Mutating a minibinder against the cell filamentation protein Fic

The target is the Corynebacterium cell filamentation protein Fic: MGFPSLSGEQLLIIADVFCAEYDVDVADFSALYAAASVTRAQFSGIRVHTPDTVGPALAATIIKLAPLTDRNAEFSEQVLLVYQAYLELFG

The starting binder is: SEKEELAFEIAKSFKKLIKELKKIDPKEGEKFEKEFEKVKKKHPKDPEKLLKVYRKVLKEVAKKTKDKRIVETFLATAVQFRRKIQ

Predicted complex (target, then binder):
């Protein structure tokens, strides 16, 4: 069963928009790419997350990995909203 | 004012977004550009009404585009505009 995932590059686009608005920076690009991979996570060929759980999981991972210099909690909320809107458009 | 500044920023971003729709579907692009201009003339300092047209165009681009990365930029921007209204 398929629904769209985010690449690290797509998450970086979202981060760039957020960072420009709130005057913060990406501190850890690897953390961004690792967080984005949550949307593709699989166990034995079966995706770990559903359309309902994947957004919250991505947001939680962003908080844990703290990819930005500041405002990671706010960034996680922005990413959740953007990803939910993305799923509505392409899901 | 903050609302006036936000309305200006939405209109500025819309000019970029409508160019993308015009590349894909010129007739729909012209239709929505006229719709946005009518709303801007009637409600020049109302970011909420301008953002409604902005989101309509974004949906059309998302349905028709081959390049989802372009949608991501405009989608992230639209979400930020919405949060500033609230």
């Amino acid at each position: 069963m398929g629904f769209p995932s985010l690449s690290g590059e797509q998450l970086l686009i979202i981060a760039d928009v957020f960072c420009a608005e709130y005057d913060v920076d990406v501190a850890d690009f690897s953390a961004l790419y690792a967080a984005a991979s949550v949307t593709r996570a699989q166990f034995s060929g079966i995706r770990v997350h559903t359309p309902d759980t994947v957004g919250p999981a991505l947001a939680a991972t962003i908080i844990k990995l703290a990819p930005l210099t500041d405002r990671n909690a706010e960034f996680s909320e922005q990413v959740l909203l953007v990803y939910q809107a993305y799923l509505e458009l392409f899901g | 004012s903050e609302k006036e500044e936000l309305a200006f920023e939405i209109a500025k971003s819309f000019k970029k977004l409508i160019k993308e729709l015009k590349k894909i579907d010129p007739k729909e692009g012209e239709k929505f550009e006229k719709e946005f201009e009518k709303v801007k003339k009637k409600h020049p300092k109302d970011p909420e009404k301008l953002l409604k047209v902005y989101r309509k165009v974004l949906k059309e681009v998302a349905k028709k585009t081959k390049d989802k990365r372009i949608v991501e930029t405009f989608l992230a921007t639209a979400v930020q505009f919405r949060r500033k209204i609230q």

Nothing here is measured: all structures and effects on binding are computed predictions.

Q: Binder A62, in helix 3, rests against target L89 and F90, and binder V71, in helix 4, also meets F90. Is A62L/V71F predicted to hurt binding?

A: Yes, badly. The candidate has no reliable placement on the target. Larger side chains may crowd an already snug hydrophobic contact, though either mutation could be responsible. The starting design remains the current lead.

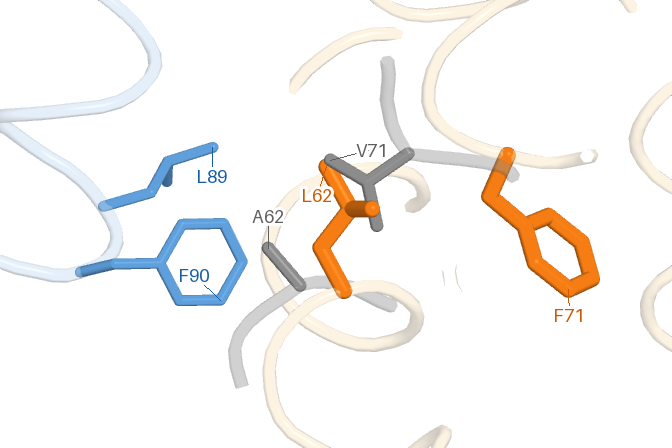
A62L/V71F beside target L89 and F90, with old side chains gray, new ones orange and target residues blue. In every panel, a dashed line is a polar contact in that particular model; the text goes by what most predictions agree on, which may be fewer bonds.

Q: Binder Q80, in helix 4, lies against target V17 and E21. What does Q80L do to predicted affinity?

A: It raises it greatly. L80 keeps the contact with target E21 and trades V17 for Q78. Leucine probably suits the carbon portions of these side chains, and it has no amide to pull away from water. This candidate becomes the current lead.

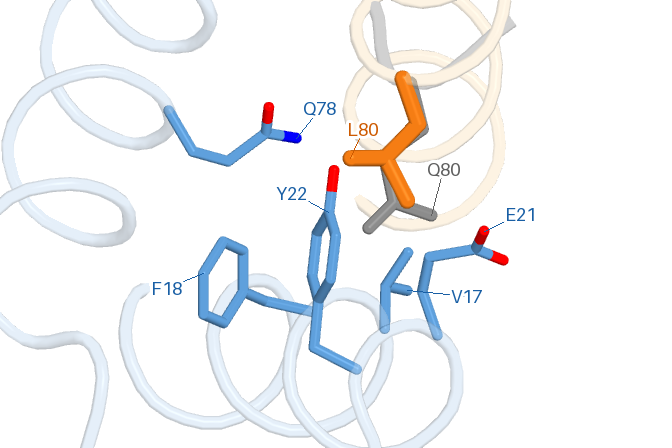
Q80L with target V17, E21 and Q78.

Q: Binder V79, in helix 4, sits among target Q78, L81 and V82. Does V79R strengthen the modelled binding?

A: No, predicted binding gets much weaker, and no dependable complex emerges. A long, charged arginine likely fits poorly in this mostly hydrophobic spot. V79 stays.

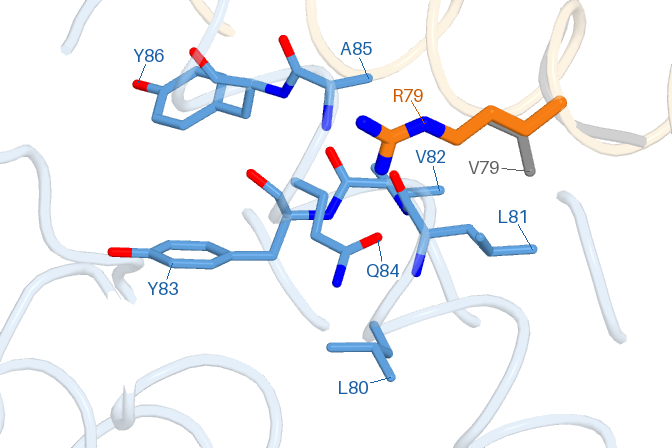
V79R laid onto the earlier design's pose, near target L81, V82 and A85.

Q: In helix 4, binder E72 touches target Q10, I13 and I14, while binder L75 touches V82, A85, Y86 and L89. Is E72L/L75Y expected to improve binding, or to be a liability?

A: It is a large predicted liability and is dropped. L72 meets target Q10 and Y86, Y75 keeps only A85 and L89, and binder R83 stops packing against target Q78 and L81. The bulky tyrosine may shift the helix, but the two mutations are not separated here.

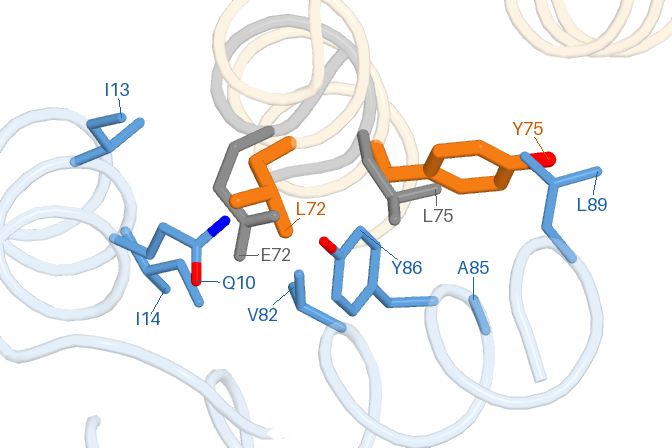
E72L/L75Y with target Q10, A85, Y86 and L89.

Q: Binder K84, near the end of helix 4, lies against target E21 and forms a salt bridge with it. Gain, loss or no change from K84Y?

A: A large loss in predicted binding. Y84 still touches target E21 and hydrogen-bonds to it, but the salt bridge is gone, as is the packing of binder R83 against target Q78. A neutral hydrogen bond seems a poor substitute for the charge pair, so K84 stays.

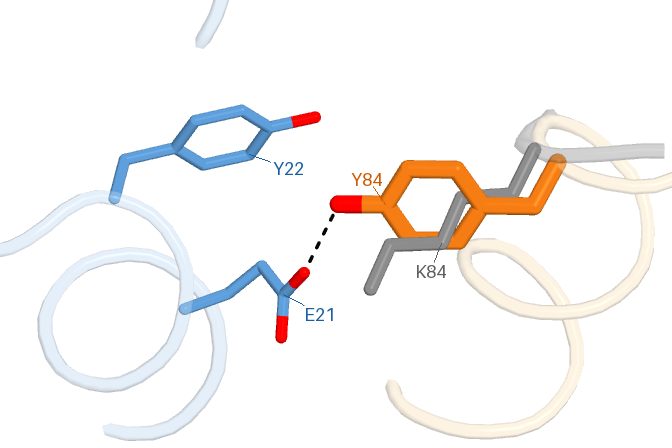
K84Y with target E21 and Y22.

Q: Binder L75 and V79 together cover target Q78, L81, V82, A85, Y86 and L89. Does L75W/V79H make the modelled association less stable?

A: Yes, it is predicted to be far less stable. The binder's position becomes uncertain, so new contacts cannot be described. Rigid rings may not fit where the smaller aliphatic side chains nestle. Neither mutation is kept.

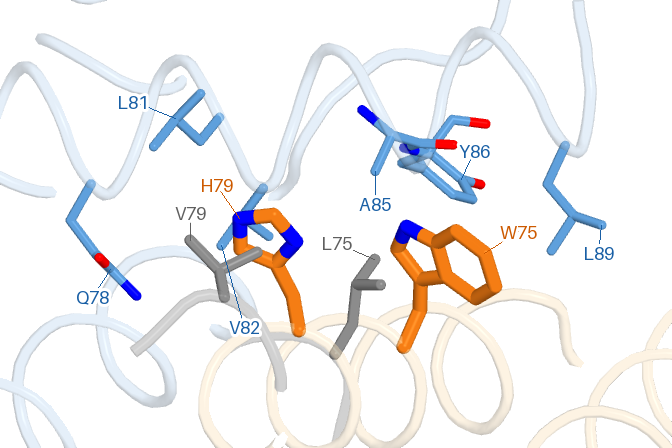
L75W/V79H with target L81, V82, A85 and Y86.

Q: Binder E48, in helix 3, has no lasting contact with the target, while binder L80 touches target E21 and Q78. Does E48K/L80F hurt predicted binding?

A: Yes, heavily, and the current lead stands. K48 makes no lasting contact either, F80 meets target E21 and Y22 while leaving Q78, and binder A62 loses target L89. The ring may tilt the binder, although an effect of the charge reversal cannot be excluded.

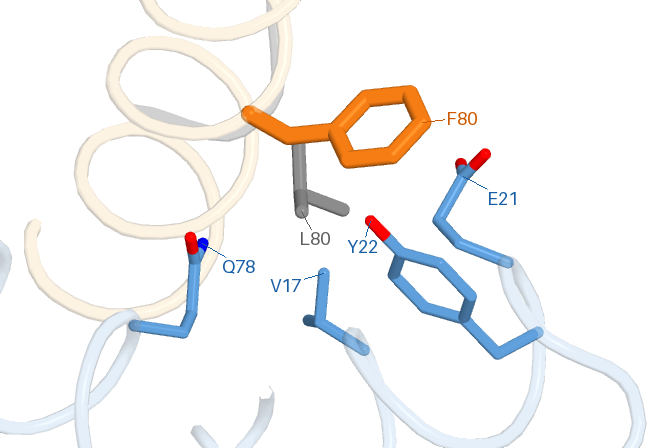
L80F with target E21, Y22 and Q78.

Q: Binder E72 lies against target Q10, I13 and I14. Binder R83, in helix 4, forms a salt bridge with target E77, hydrogen-bonds to Q78 and leans on Q78 and L81. What does E72H/R83L do to computed affinity?

A: It reduces it sharply, leaving no trustworthy bound arrangement. Leucine cannot make arginine's polar interactions, which is a plausible cause, though H72 may contribute. Both mutations are discarded.

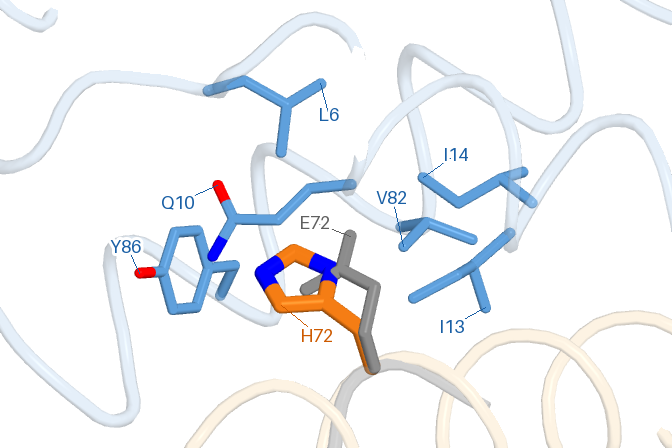
E72H with target Q10, I13 and I14.

Q: Binder A76, in helix 4, touches target V17, and its backbone hydrogen-bonds to target Q78. Is A76T expected to strengthen binding?

A: No, predicted binding is much weaker. T76 keeps those interactions and adds target I14 and V82, but binder A62 loses target L89. The branched side chain may wedge the helices apart, so extra contacts need not mean a better fit. The current lead keeps A76.

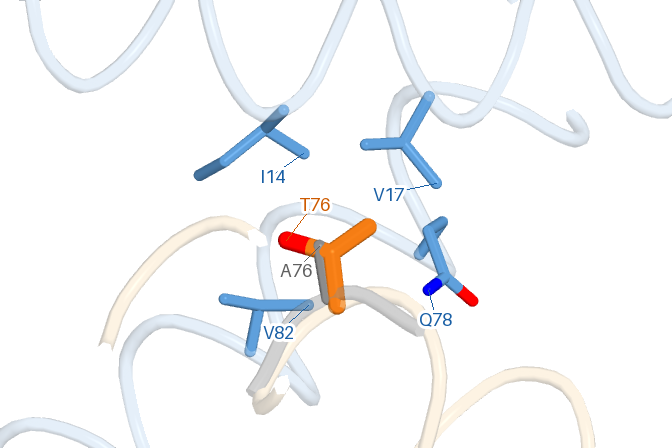
A76T with target I14, V17, Q78 and V82.

Q: Binder L80 meets target E21 and Q78, and binder R83 engages E77, Q78 and L81. Does L80V/R83P improve modelled binding, or is it a liability?

A: It is a serious predicted liability and is not kept. The candidate cannot be placed with confidence. Proline removes arginine's charge and tends to disrupt helices, and the shorter valine may also reach the target less well.

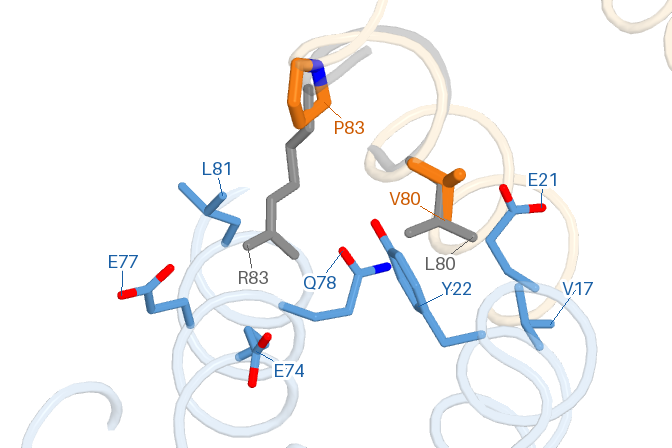
L80V/R83P laid onto the earlier design's pose, near target E21, E77, Q78 and L81.

Q: Binder A62 sits against target L89 and F90, and binder L80 against E21 and Q78. Gain, loss or no change from A62L/L80M?

A: A large loss in computed binding. L62 adds target Y86, and M80 touches V17, E21 and Y22, but binder V71 loses target F90 and binder L75 loses target L89. Bulk at position 62 may lift its neighbours off the surface, though methionine could share the blame. The current lead is unchanged.

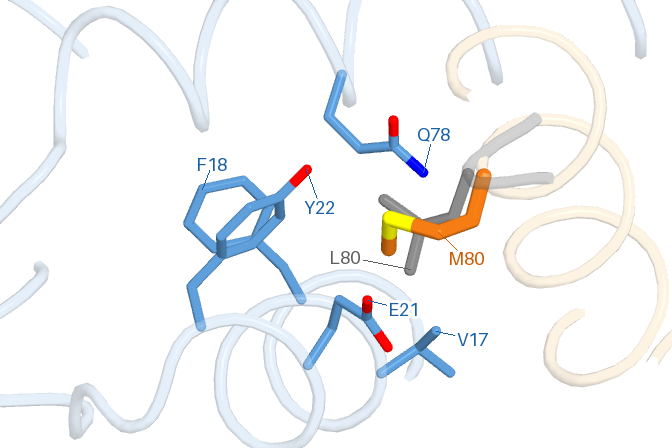
L80M with target V17, E21 and Y22.

Q: Binder L75 fits against target V82, A85, Y86 and L89, and binder A76 contacts V17 and Q78. Is L75Y/A76V predicted to make the association less stable?

A: Yes, by a wide margin, and the pair is dropped. No convincing bound structure results. Both mutations add bulk in the middle of the interface, so crowding is a reasonable guess, in line with the earlier candidates carrying Y75 or T76.

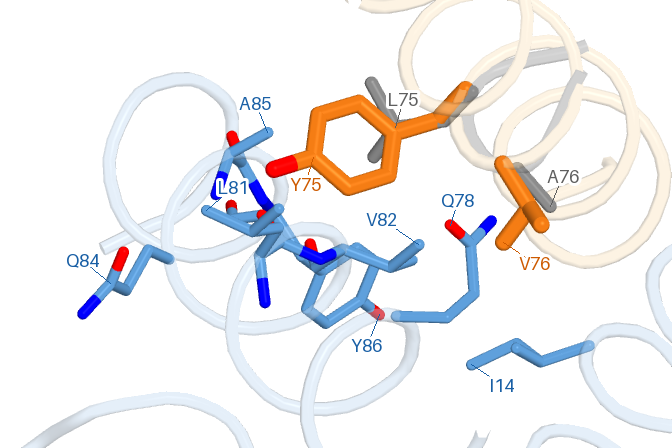
L75Y/A76V laid onto the earlier design's pose, near target I14, Q78, V82 and Y86.

Q: Binder A76 lies by target V17 and Q78, and binder R83 reaches E77, Q78 and L81. Does A76I/R83S hurt the computed binding?

A: Yes, severely, and the binder's placement is again unreliable. Isoleucine may overfill the space at position 76, while serine cannot form the salt bridge to target E77. Neither mutation goes forward.

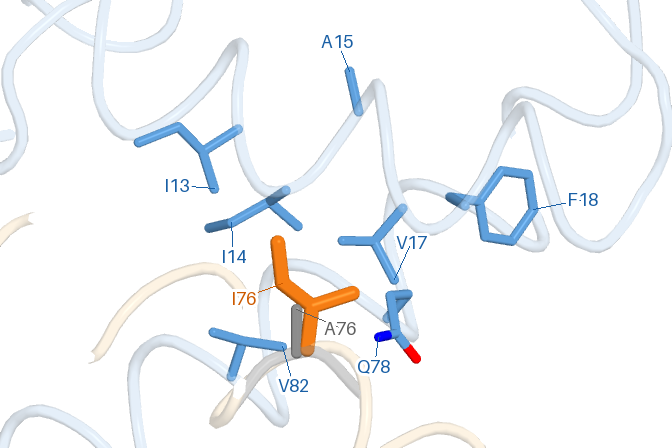
A76I laid onto the earlier design's pose, near target I14, V17, Q78 and V82.

Q: Binder A76 touches target V17 and bonds through its backbone to Q78, while binder L80, a helical turn away, touches E21 and Q78. What does A76S/L80I do to predicted affinity?

A: It raises it. S76 preserves alanine's contacts, and I80 rests against target V17 and E21. Serine is probably small enough to fit where threonine does not, and isoleucine keeps position 80 aliphatic, but the contacts do not reveal which brings the gain. This candidate becomes the current lead.

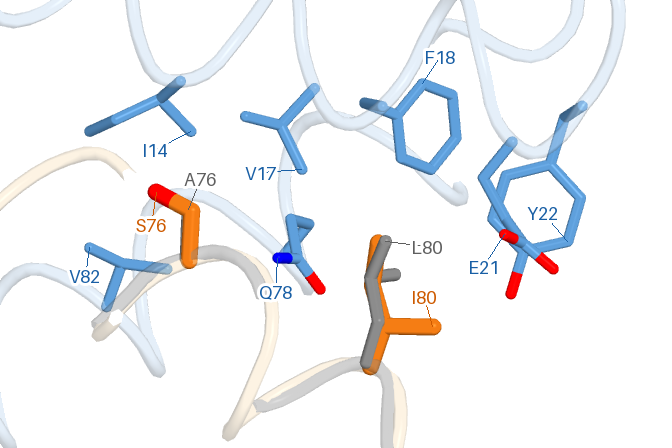
A76S/L80I with target V17, E21 and Q78.

Q: In the current lead, binder E72 touches target I13 and I14, and binder T77, also in helix 4, only grazes V17. Does E72L/T77D strengthen the modelled binding?

A: Yes, predicted binding is much stronger, and both mutations join the current lead. L72 settles among target L6, Q10, I14 and Y86, while D77 still just brushes V17. Leucine plausibly suits this largely hydrophobic patch better than glutamate, although D77 may contribute too. The result also suggests that tyrosine is the trouble in E72L/L75Y.

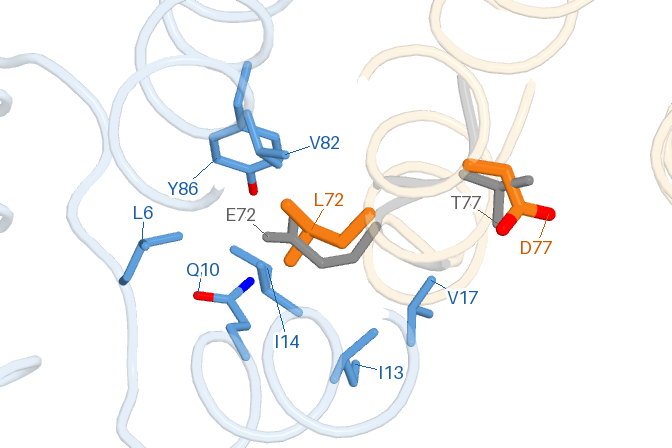
E72L/T77D with target L6, Q10, I14, V17 and Y86.

Q: Binder L72 now contacts target L6, Q10, I14 and Y86, and binder V79 contacts Q78, L81 and V82. Is L72E/V79E expected to improve binding, or to be a liability?

A: It is a major predicted liability. E72 hydrogen-bonds to target Q10 and touches I13 and Y86, but gives up L6 and I14. E79 keeps valine's neighbours. Binder L75 loses target V82, and binder R83 loses both L81 and its hydrogen bond to Q78. Burying carboxylates against hydrophobic residues is probably costly, so L72 and V79 stay.

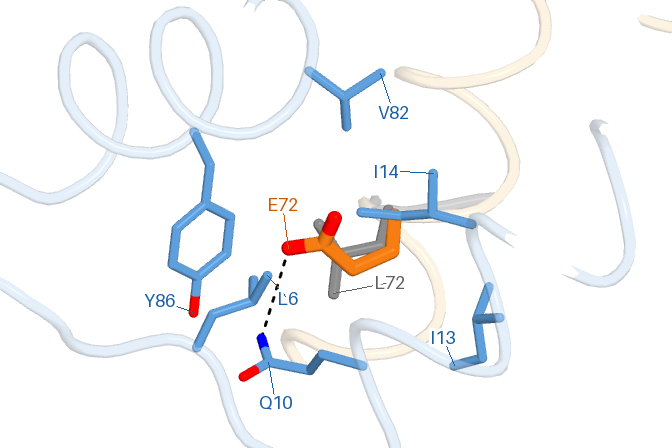
L72E with target L6, Q10, I13, I14 and Y86.

Q: Binder R83 lies along target E77, Q78 and L81, with a salt bridge to E77 and a hydrogen bond to Q78. Gain, loss or no change from R83K?

A: Essentially no change in predicted binding. K83 keeps only the salt bridge to target E77, and binder L75 loses target V82. This suggests that positive charge is what matters most at position 83. The current lead retains arginine.

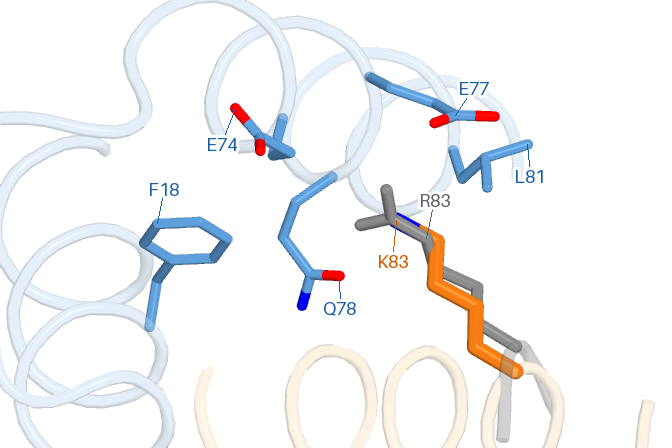
R83K with target E77, Q78 and L81.

The best design overall carries E72L/A76S/T77D/Q80I and is predicted to bind far better than the start, with a confidently modelled interface.

Its sequence is: SEKEELAFEIAKSFKKLIKELKKIDPKEGEKFEKEFEKVKKKHPKDPEKLLKVYRKVLKEVAKKTKDKRIVLTFLSDAVIFRRKIQ

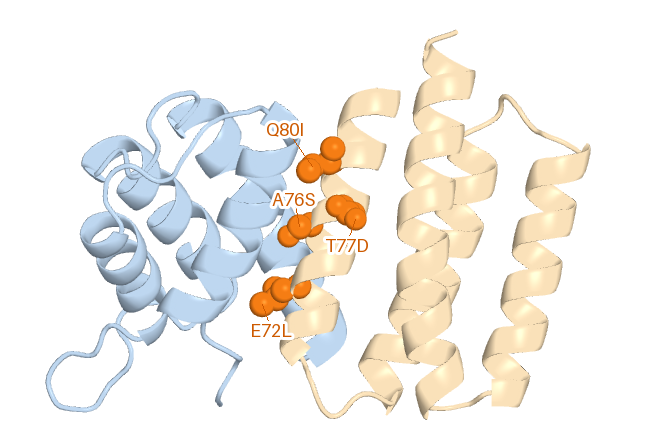
The final complex, with the target pale blue, the binder pale orange and side chains that differ from the start as orange spheres.

Against this target, the predictions favor a row of moderately sized aliphatic side chains along binder helix 4. Binder L72 meets target L6, Q10, I14 and Y86; binder L75 meets V82, A85, Y86 and L89; and binder V79 meets Q78, L81 and V82. Binder position 80 does well with leucine or isoleucine beside target E21. Position 76 favors a small, unbranched alanine or serine, with its backbone hydrogen-bonded to target Q78.

At one end of the interface, the predictions favor positive charges: arginine or lysine at binder position 83 for target E77, and lysine at 84 for target E21. At the other, they favor keeping binder A62 and V71 compact against target F90. They disfavor a charge at binder position 79, branching at 76, and the loss of either salt bridge. Candidates with aromatic rings at 71, 75 or 80, or leucine at 62, also fare poorly, though each of those mutations appears only alongside another.